Scientist: The target is a helix-turn-helix domain-containing protein from Providencia, possibly just one domain of it: MLRNNKNLGLHLKKTSTLKHISANEMAELLYIPTEYYLSYENGEKTIYADHLFHISKILNVDIRQLINTYLE

The starting design is a minibinder of 91 residues: MKKKKKKLKKKLQKAFKRQVEYYKDEIREAKKLGEPIDVTGNSFEDEFNEIMYEFLEEISEEVPELLDAIGEIIEEVFKEAKKEIKKEAKK

In silico complex, binder last:
């Protein structure tokens, strides 16, 4: 619905795959169901900014990279 | 660093406070009319999420060195805002 959910979701999927973190592990670390986290990766839901922050820490990436990916 | 962090927190609190008061007014009006109130749905969280992304964009341009601290600020202020709205709905 908002800016570029699909672009950000694709970026998260690529990054977590490169770092060998499964969707199940990401969801567990965020305390959400795996299906809910998969909706983020598929661009079906706008990622809440507090989850975006935690995702940046889990993946050890600069949150600015994630913000810019979403806003483009 | 501490002074800039406090300033940023206050700025976000102000932005959230306006939206919190708007939602509290919506809740009060819905109660007067006997209308249903959805304070647990995605719509109110979407509005706060928009404010948070605008804040993050501004910080990334003006004070990028504080981005590591910003997540903690967002969590604190967002949690406070959600608590206040749910409290109003329970009245």
């Amino acid at each position: 619905m908002l800016r570029n959910n699909k672009n950000l979701g694709l970026h998260l999927k690529k990054t977590s795959t490169l770092k060998h973190i499964s969707a199940n592990e990401m969801a567990e670390l965020l305390y959400i169901p795996t299906e809910y986290y998969l909706s983020y990766e598929n661009g079906e839901k706008t990622i809440y900014a507090d989850h975006l922050f935690h995702i940046s820490k889990i993946l050890n990436v600069d949150i600015r990279q994630l913000i810019n990916t979403y806003l483009e | 660093m501490k002074k800039k962090k406090k300033k940023l927190k206050k700025k976000l609190q102000k932005a959230f406070k306006r939206q919190v008061e708007y939602y509290k007014d919506e809740i009060r009006e819905a109660k007067k009319l006997g209308e249903p109130i959805d304070v647990t749905g995605n719509s109110f969280e979407d509005e706060f999420n928009e404010i948070m992304y605008e804040f993050l964009e501004e910080i990334s341009e003006e004070v990028p060195e504080l981005l590591d601290a910003i997540g903690e600020i967002i969590e604190e202020v967002f949690k406070e805002a959600k608590k206040e709205i749910k409290k109003e709905a329970k009245k």

Which part of the target are we looking at?

Colleague: A mostly helical surface running from T46 to Y70, together with R3 in a loop near the N-terminus. The starting design has no reliably predicted position on the target. All structures and binding effects here are computed, and none of these binders has been made or tested. Each mutant is compared with the parent, the best design up to that point.

Scientist: What happens with Y53->K in the binder's helix 2 and E72->P in helix 3?

Colleague: The mutant scores below the parent. Neither docks convincingly, so contacts cannot explain it. Proline tends to disrupt helices, but either mutation could be responsible.

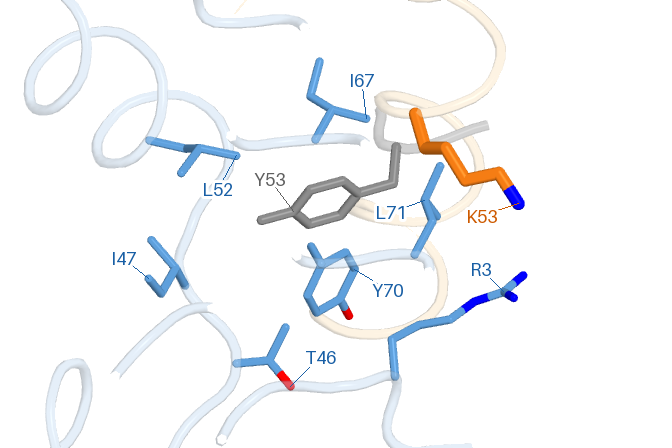
Y53->K near target I47, L52 and Y70, with the old side chain gray, the new one orange and target residues blue. Each close-up shows one of several predicted models, with close polar atoms joined by dashes; the text follows the consensus of the predictions, so the two can differ.

Scientist: And Y53->F, with P64->K in a loop and I74->V in helix 3?

Colleague: That scores below the parent, with placement still uncertain. It removes a hydroxyl, frees a constrained backbone and shortens a hydrophobic side chain, and the effects cannot be separated.

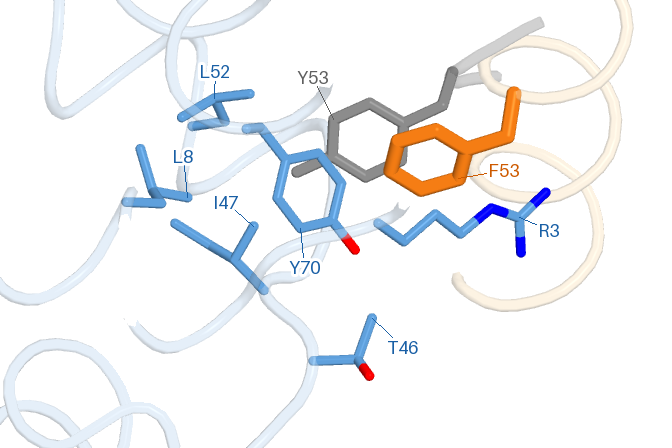
Y53->F with target R3, I47, L52 and Y70.

Scientist: What about E45->V and Y53->K in helix 2, plus F78->V in helix 3?

Colleague: This mutant scores below the parent. Two aromatic rings go, and valine is a poor helix former, but without a dependable pose those are only possible reasons.

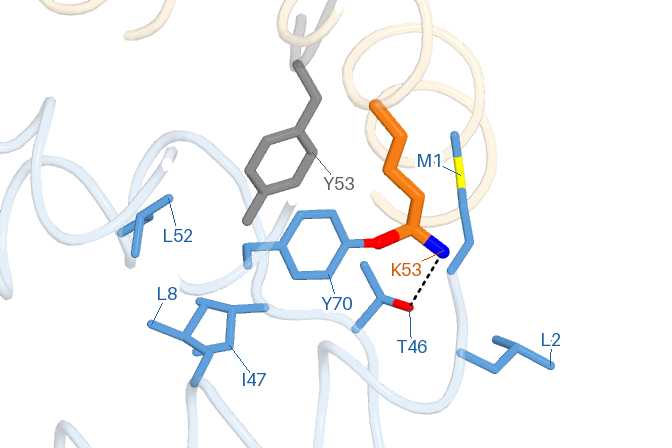
Y53->K with target T46, I47, L52 and Y70.

Scientist: How do E45->Q and E57->L in helix 2 fare with F78->L?

Colleague: They score about level with the parent. Removing two negative charges and a ring leaves the binder's position unresolved.

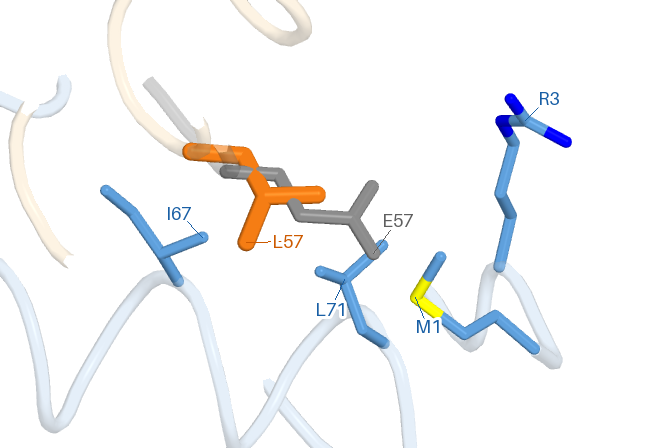
E57->L with target M1, R3, I67 and L71.

Scientist: And D68->N, in the loop before helix 3?

Colleague: It scores much the same as the parent. An amide replaces an acid of similar size, and no clear binding mode emerges.

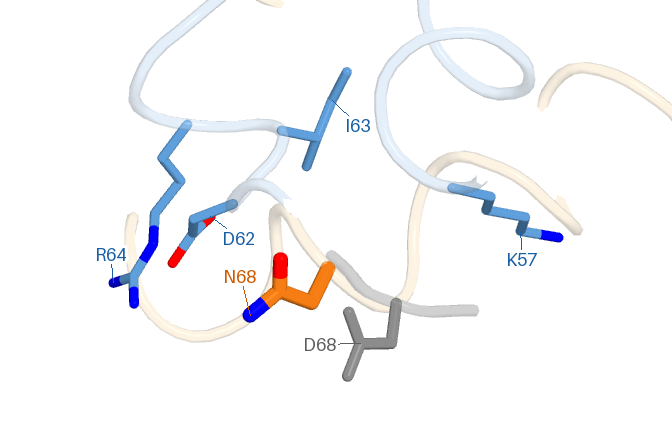
D68->N with target K57, D62, I63 and R64.

Scientist: What do M52->G and S60->T in helix 2 do with F78->M?

Colleague: Together they score below the parent. Glycine may loosen the helix, though there are no trustworthy contacts to say which mutation matters.

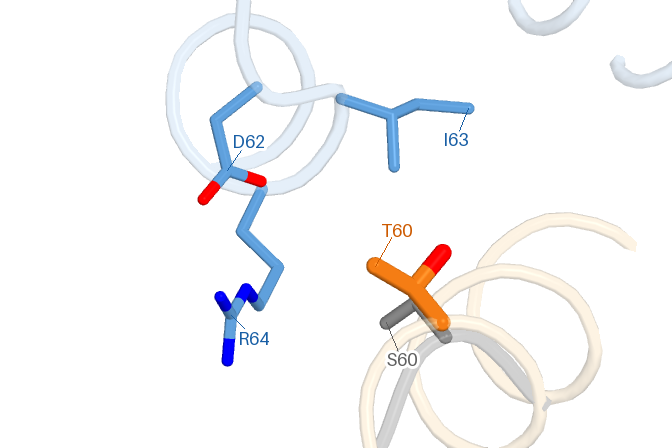
S60->T with target D62, I63 and R64, the old binder overlaid on the new pose.

Scientist: What about E50->H in helix 2, L67->P in the loop and I70->M in helix 3?

Colleague: The mutant scores above the parent and takes its place. A credible pose appears: binder H50 rests against target R3, M70 lies against target F53, and P67 just grazes that same ring. Methionine's flexible side chain suits an aromatic surface, and proline may steady the loop, but the credit belongs to the set.

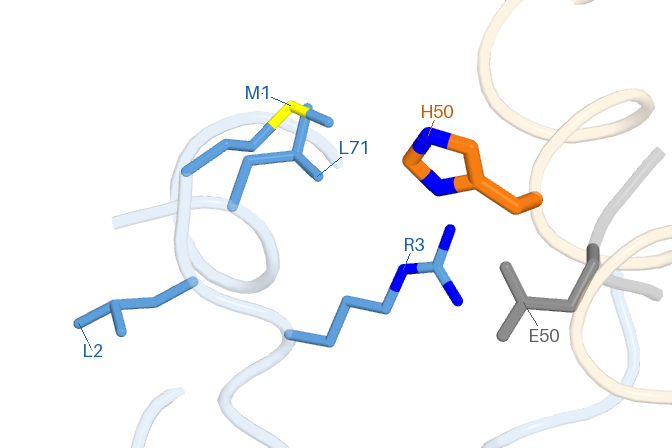
E50->H with target M1, L2, R3 and L71.

Scientist: And I74->M, in helix 3?

Colleague: It scores above the parent, so it is kept. Isoleucine contacts target A49 and D50, and methionine reaches F53 as well, presumably because it is longer and unbranched. Binder F78 loses contact with target Y48, but binder E75 is also no longer close to target D50, which may relieve repulsion between the two acids.

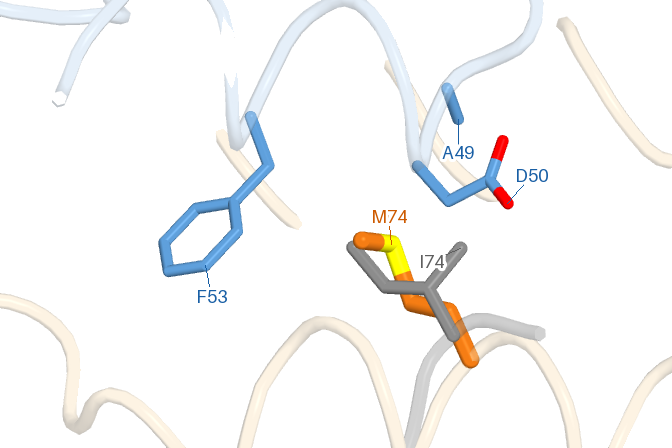
I74->M with target A49, D50 and F53.

Scientist: What does S60->M do in helix 2?

Colleague: That one scores below the parent. Serine sits against target R64, while methionine also touches I67, and the binder shifts. Binder L56 trades target I63 for I67, binder E57 trades I67 for M1 and L71, and binder H50 loses its hydrogen bond to target R3. The extra bulk seems to displace the helix, costing more than the new contacts return.

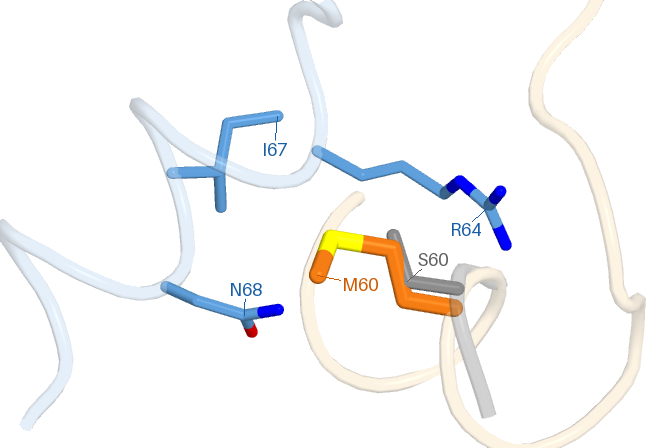
S60->M with target R64, I67 and N68, the old binder overlaid on the new pose.

Scientist: And Y53->E with E61->D, both in helix 2?

Colleague: The pair scores far below the parent and no longer docks reliably. In the parent, binder Y53 hydrogen-bonds to the backbone of target I47 and nestles against A49, L52 and Y70, whereas E61 only brushes R64. Swapping that ring for a charge in a largely hydrophobic spot is the likelier cause, though it is not isolated.

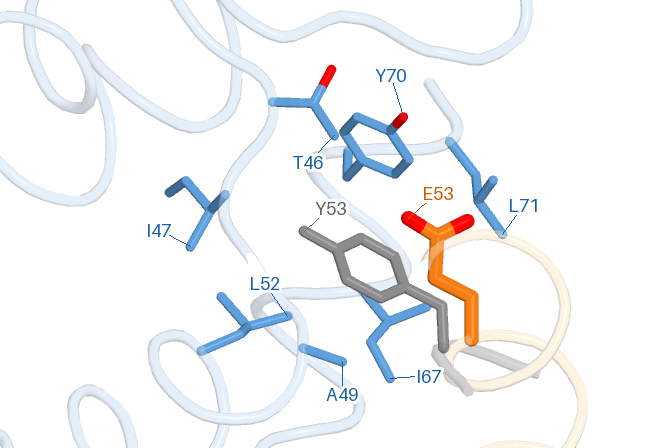
Y53->E with target I47, A49, L52 and Y70, the mutant overlaid on the parent's pose.

Scientist: What about P67->V, in the loop?

Colleague: Alone, it scores far below the parent, and the pose becomes uncertain. Proline's faint contact with target F53 hardly explains so large a drop. More plausibly, its constrained backbone shapes the loop and positions helix 3.

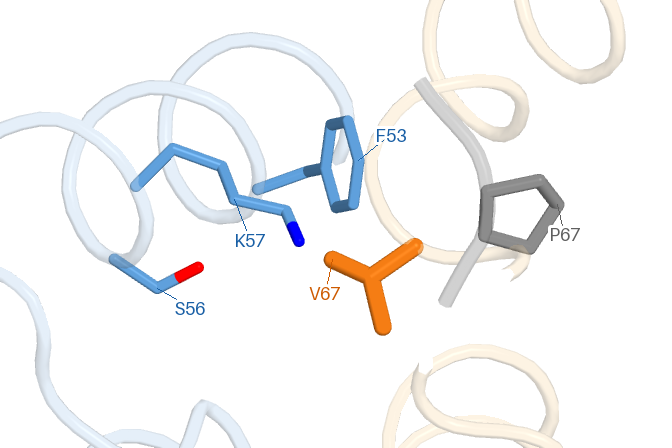
P67->V with target F53, S56 and K57, the mutant overlaid on the parent's pose.

Scientist: How does S60->M fare with M70->Q in helix 3?

Colleague: This scores far below the parent, with no dependable placement. S60->M alone costs less and keeps a pose, so M70->Q appears to add the further damage. A polar amide is probably a poor substitute for methionine against target F53.

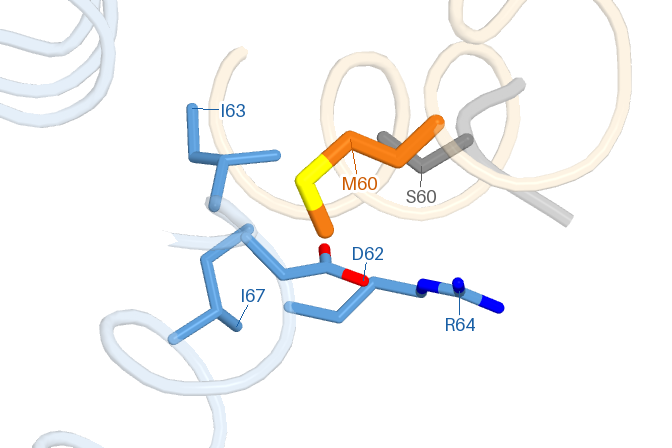
S60->M with target D62, I63, R64 and I67, the mutant overlaid on the parent's pose.

Scientist: And N49->D, in helix 2?

Colleague: The mutant scores far below the parent and loses its defined pose. Binder N49 hydrogen-bonds to the backbone of target I47 and A49 and leans on Y48. Aspartate has nearly the same shape, but it is charged and its side chain cannot donate a hydrogen bond, which suggests the amide itself matters.

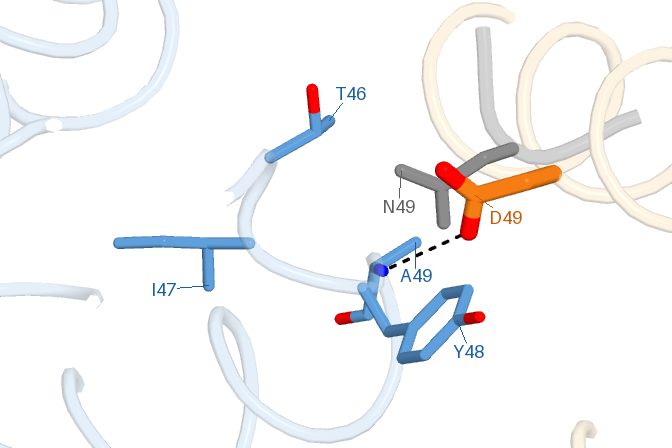
N49->D with target T46, I47, Y48 and A49.

Scientist: What about Y22->K in helix 1 with N49->G?

Colleague: They score far below the parent, and docking is unreliable. Binder Y22 has no lasting target contact, though it could support the fold. Glycine removes the N49 amide altogether, so the result fits the same need for backbone hydrogen bonds without proving it.

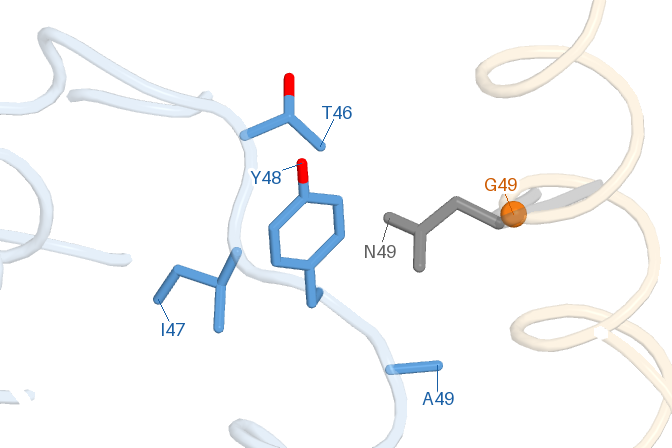
N49->G with target T46, I47, Y48 and A49, the mutant overlaid on the parent's pose.

Scientist: And Y53->R with E57->D, both in helix 2?

Colleague: That mutant scores far below the parent, with no convincing pose. Arginine is large but probably cannot fill the space by target A49, L52 and Y70 as tyrosine does. Aspartate may also be too short to keep binder E57's contact with target I67, so both remain suspects.

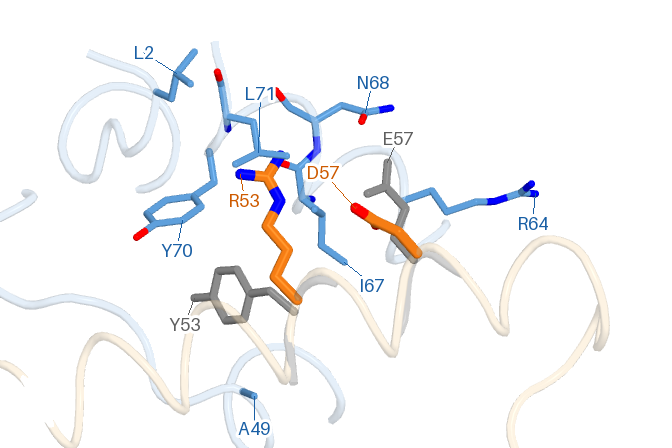
Y53->R and E57->D with target A49, R64, I67 and Y70, the mutant overlaid on the parent's pose.

Scientist: What do N42->D in helix 2 and E75->K in helix 3 do?

Colleague: They score above the parent, and both carry forward. Binder position 42 has no persistent target contact before or after. Neither does E75, but K75 lies against target D50 and forms a salt bridge with it, while binder L56 gains contact with target F53. Pairing opposite charges is the natural explanation, though N42->D may contribute.

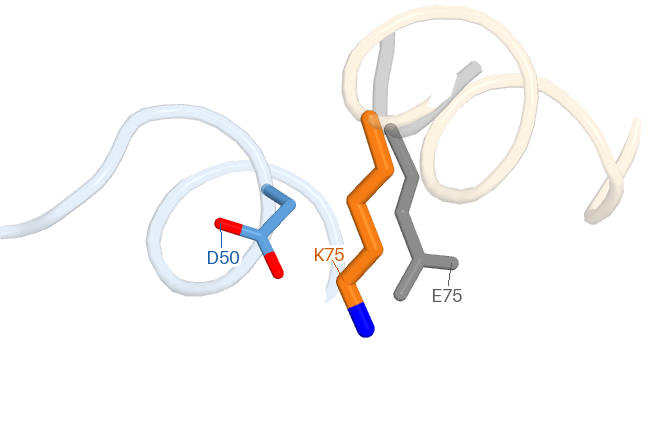
E75->K with target D50.

Scientist: And A15->K, in helix 1?

Colleague: It scores above the parent and is kept. Neither side chain holds a contact with the target, so any effect is probably indirect. Elsewhere, binder L56 gains contact with target A49, S60 hydrogen-bonds to target R64, and L66 meets target I63. The contacts do not show why lysine brings this about.

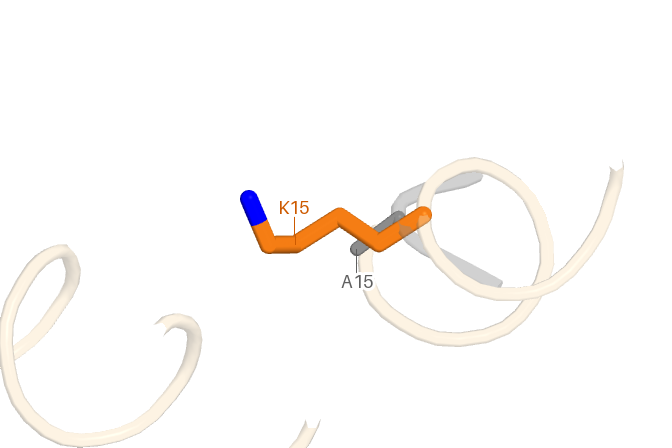
A15->K, with no target residue close enough to draw.

Scientist: Which design comes out best overall?

Colleague: The one carrying A15->K, N42->D, E50->H, L67->P, I70->M, I74->M and E75->K. It scores far above the start and has a confidently predicted interface. Its sequence is: MKKKKKKLKKKLQKKFKRQVEYYKDEIREAKKLGEPIDVTGDSFEDEFNHIMYEFLEEISEEVPELPDAMGEIMKEVFKEAKKEIKKEAKK

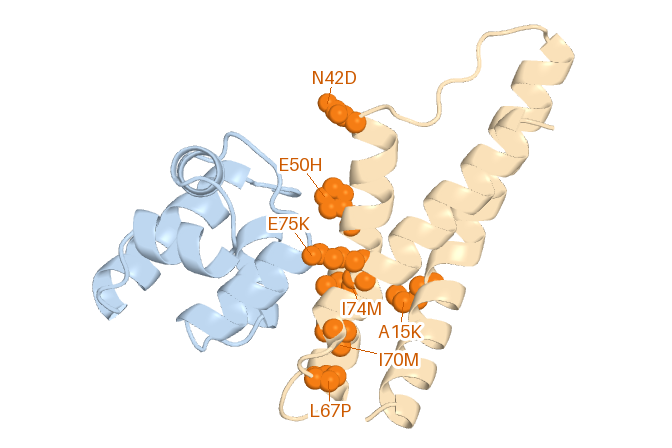
The whole final complex, with the target pale blue, the binder pale orange and side chains that differ from the start as orange spheres.

Scientist: So what does this target want from a binder?

Colleague: The predictions favor a hydrophobic center anchored by hydrogen bonds to the target's backbone. On binder helix 2, that means an amide at 49 for target I47 and A49, and tyrosine at 53 to bond with I47 and cover A49, L52 and Y70. Binder M52, L56, L66, M70 and M74 supply flexible nonpolar side chains over target A49, F53 and I63, with M74 contacting only A49 in the final model. Proline at 67 appears to hold the loop in shape.

Around that center, they favor polar and charged partners. Binder H50 hydrogen-bonds to target R3 and Y70, a small serine at 60 bonds to R64, and K75 pairs with D50. Binder E47 forms a salt bridge with target R3, and E65 and D68 with K57, although the mutants do not establish how much those add.

The predictions disfavor losing the amide at 49, swapping proline 67 for valine, or adding methionine's bulk at 60. With less certainty, since other changes come along, they also argue against a charge at 53, a polar side chain at 70 and an acid facing target D50.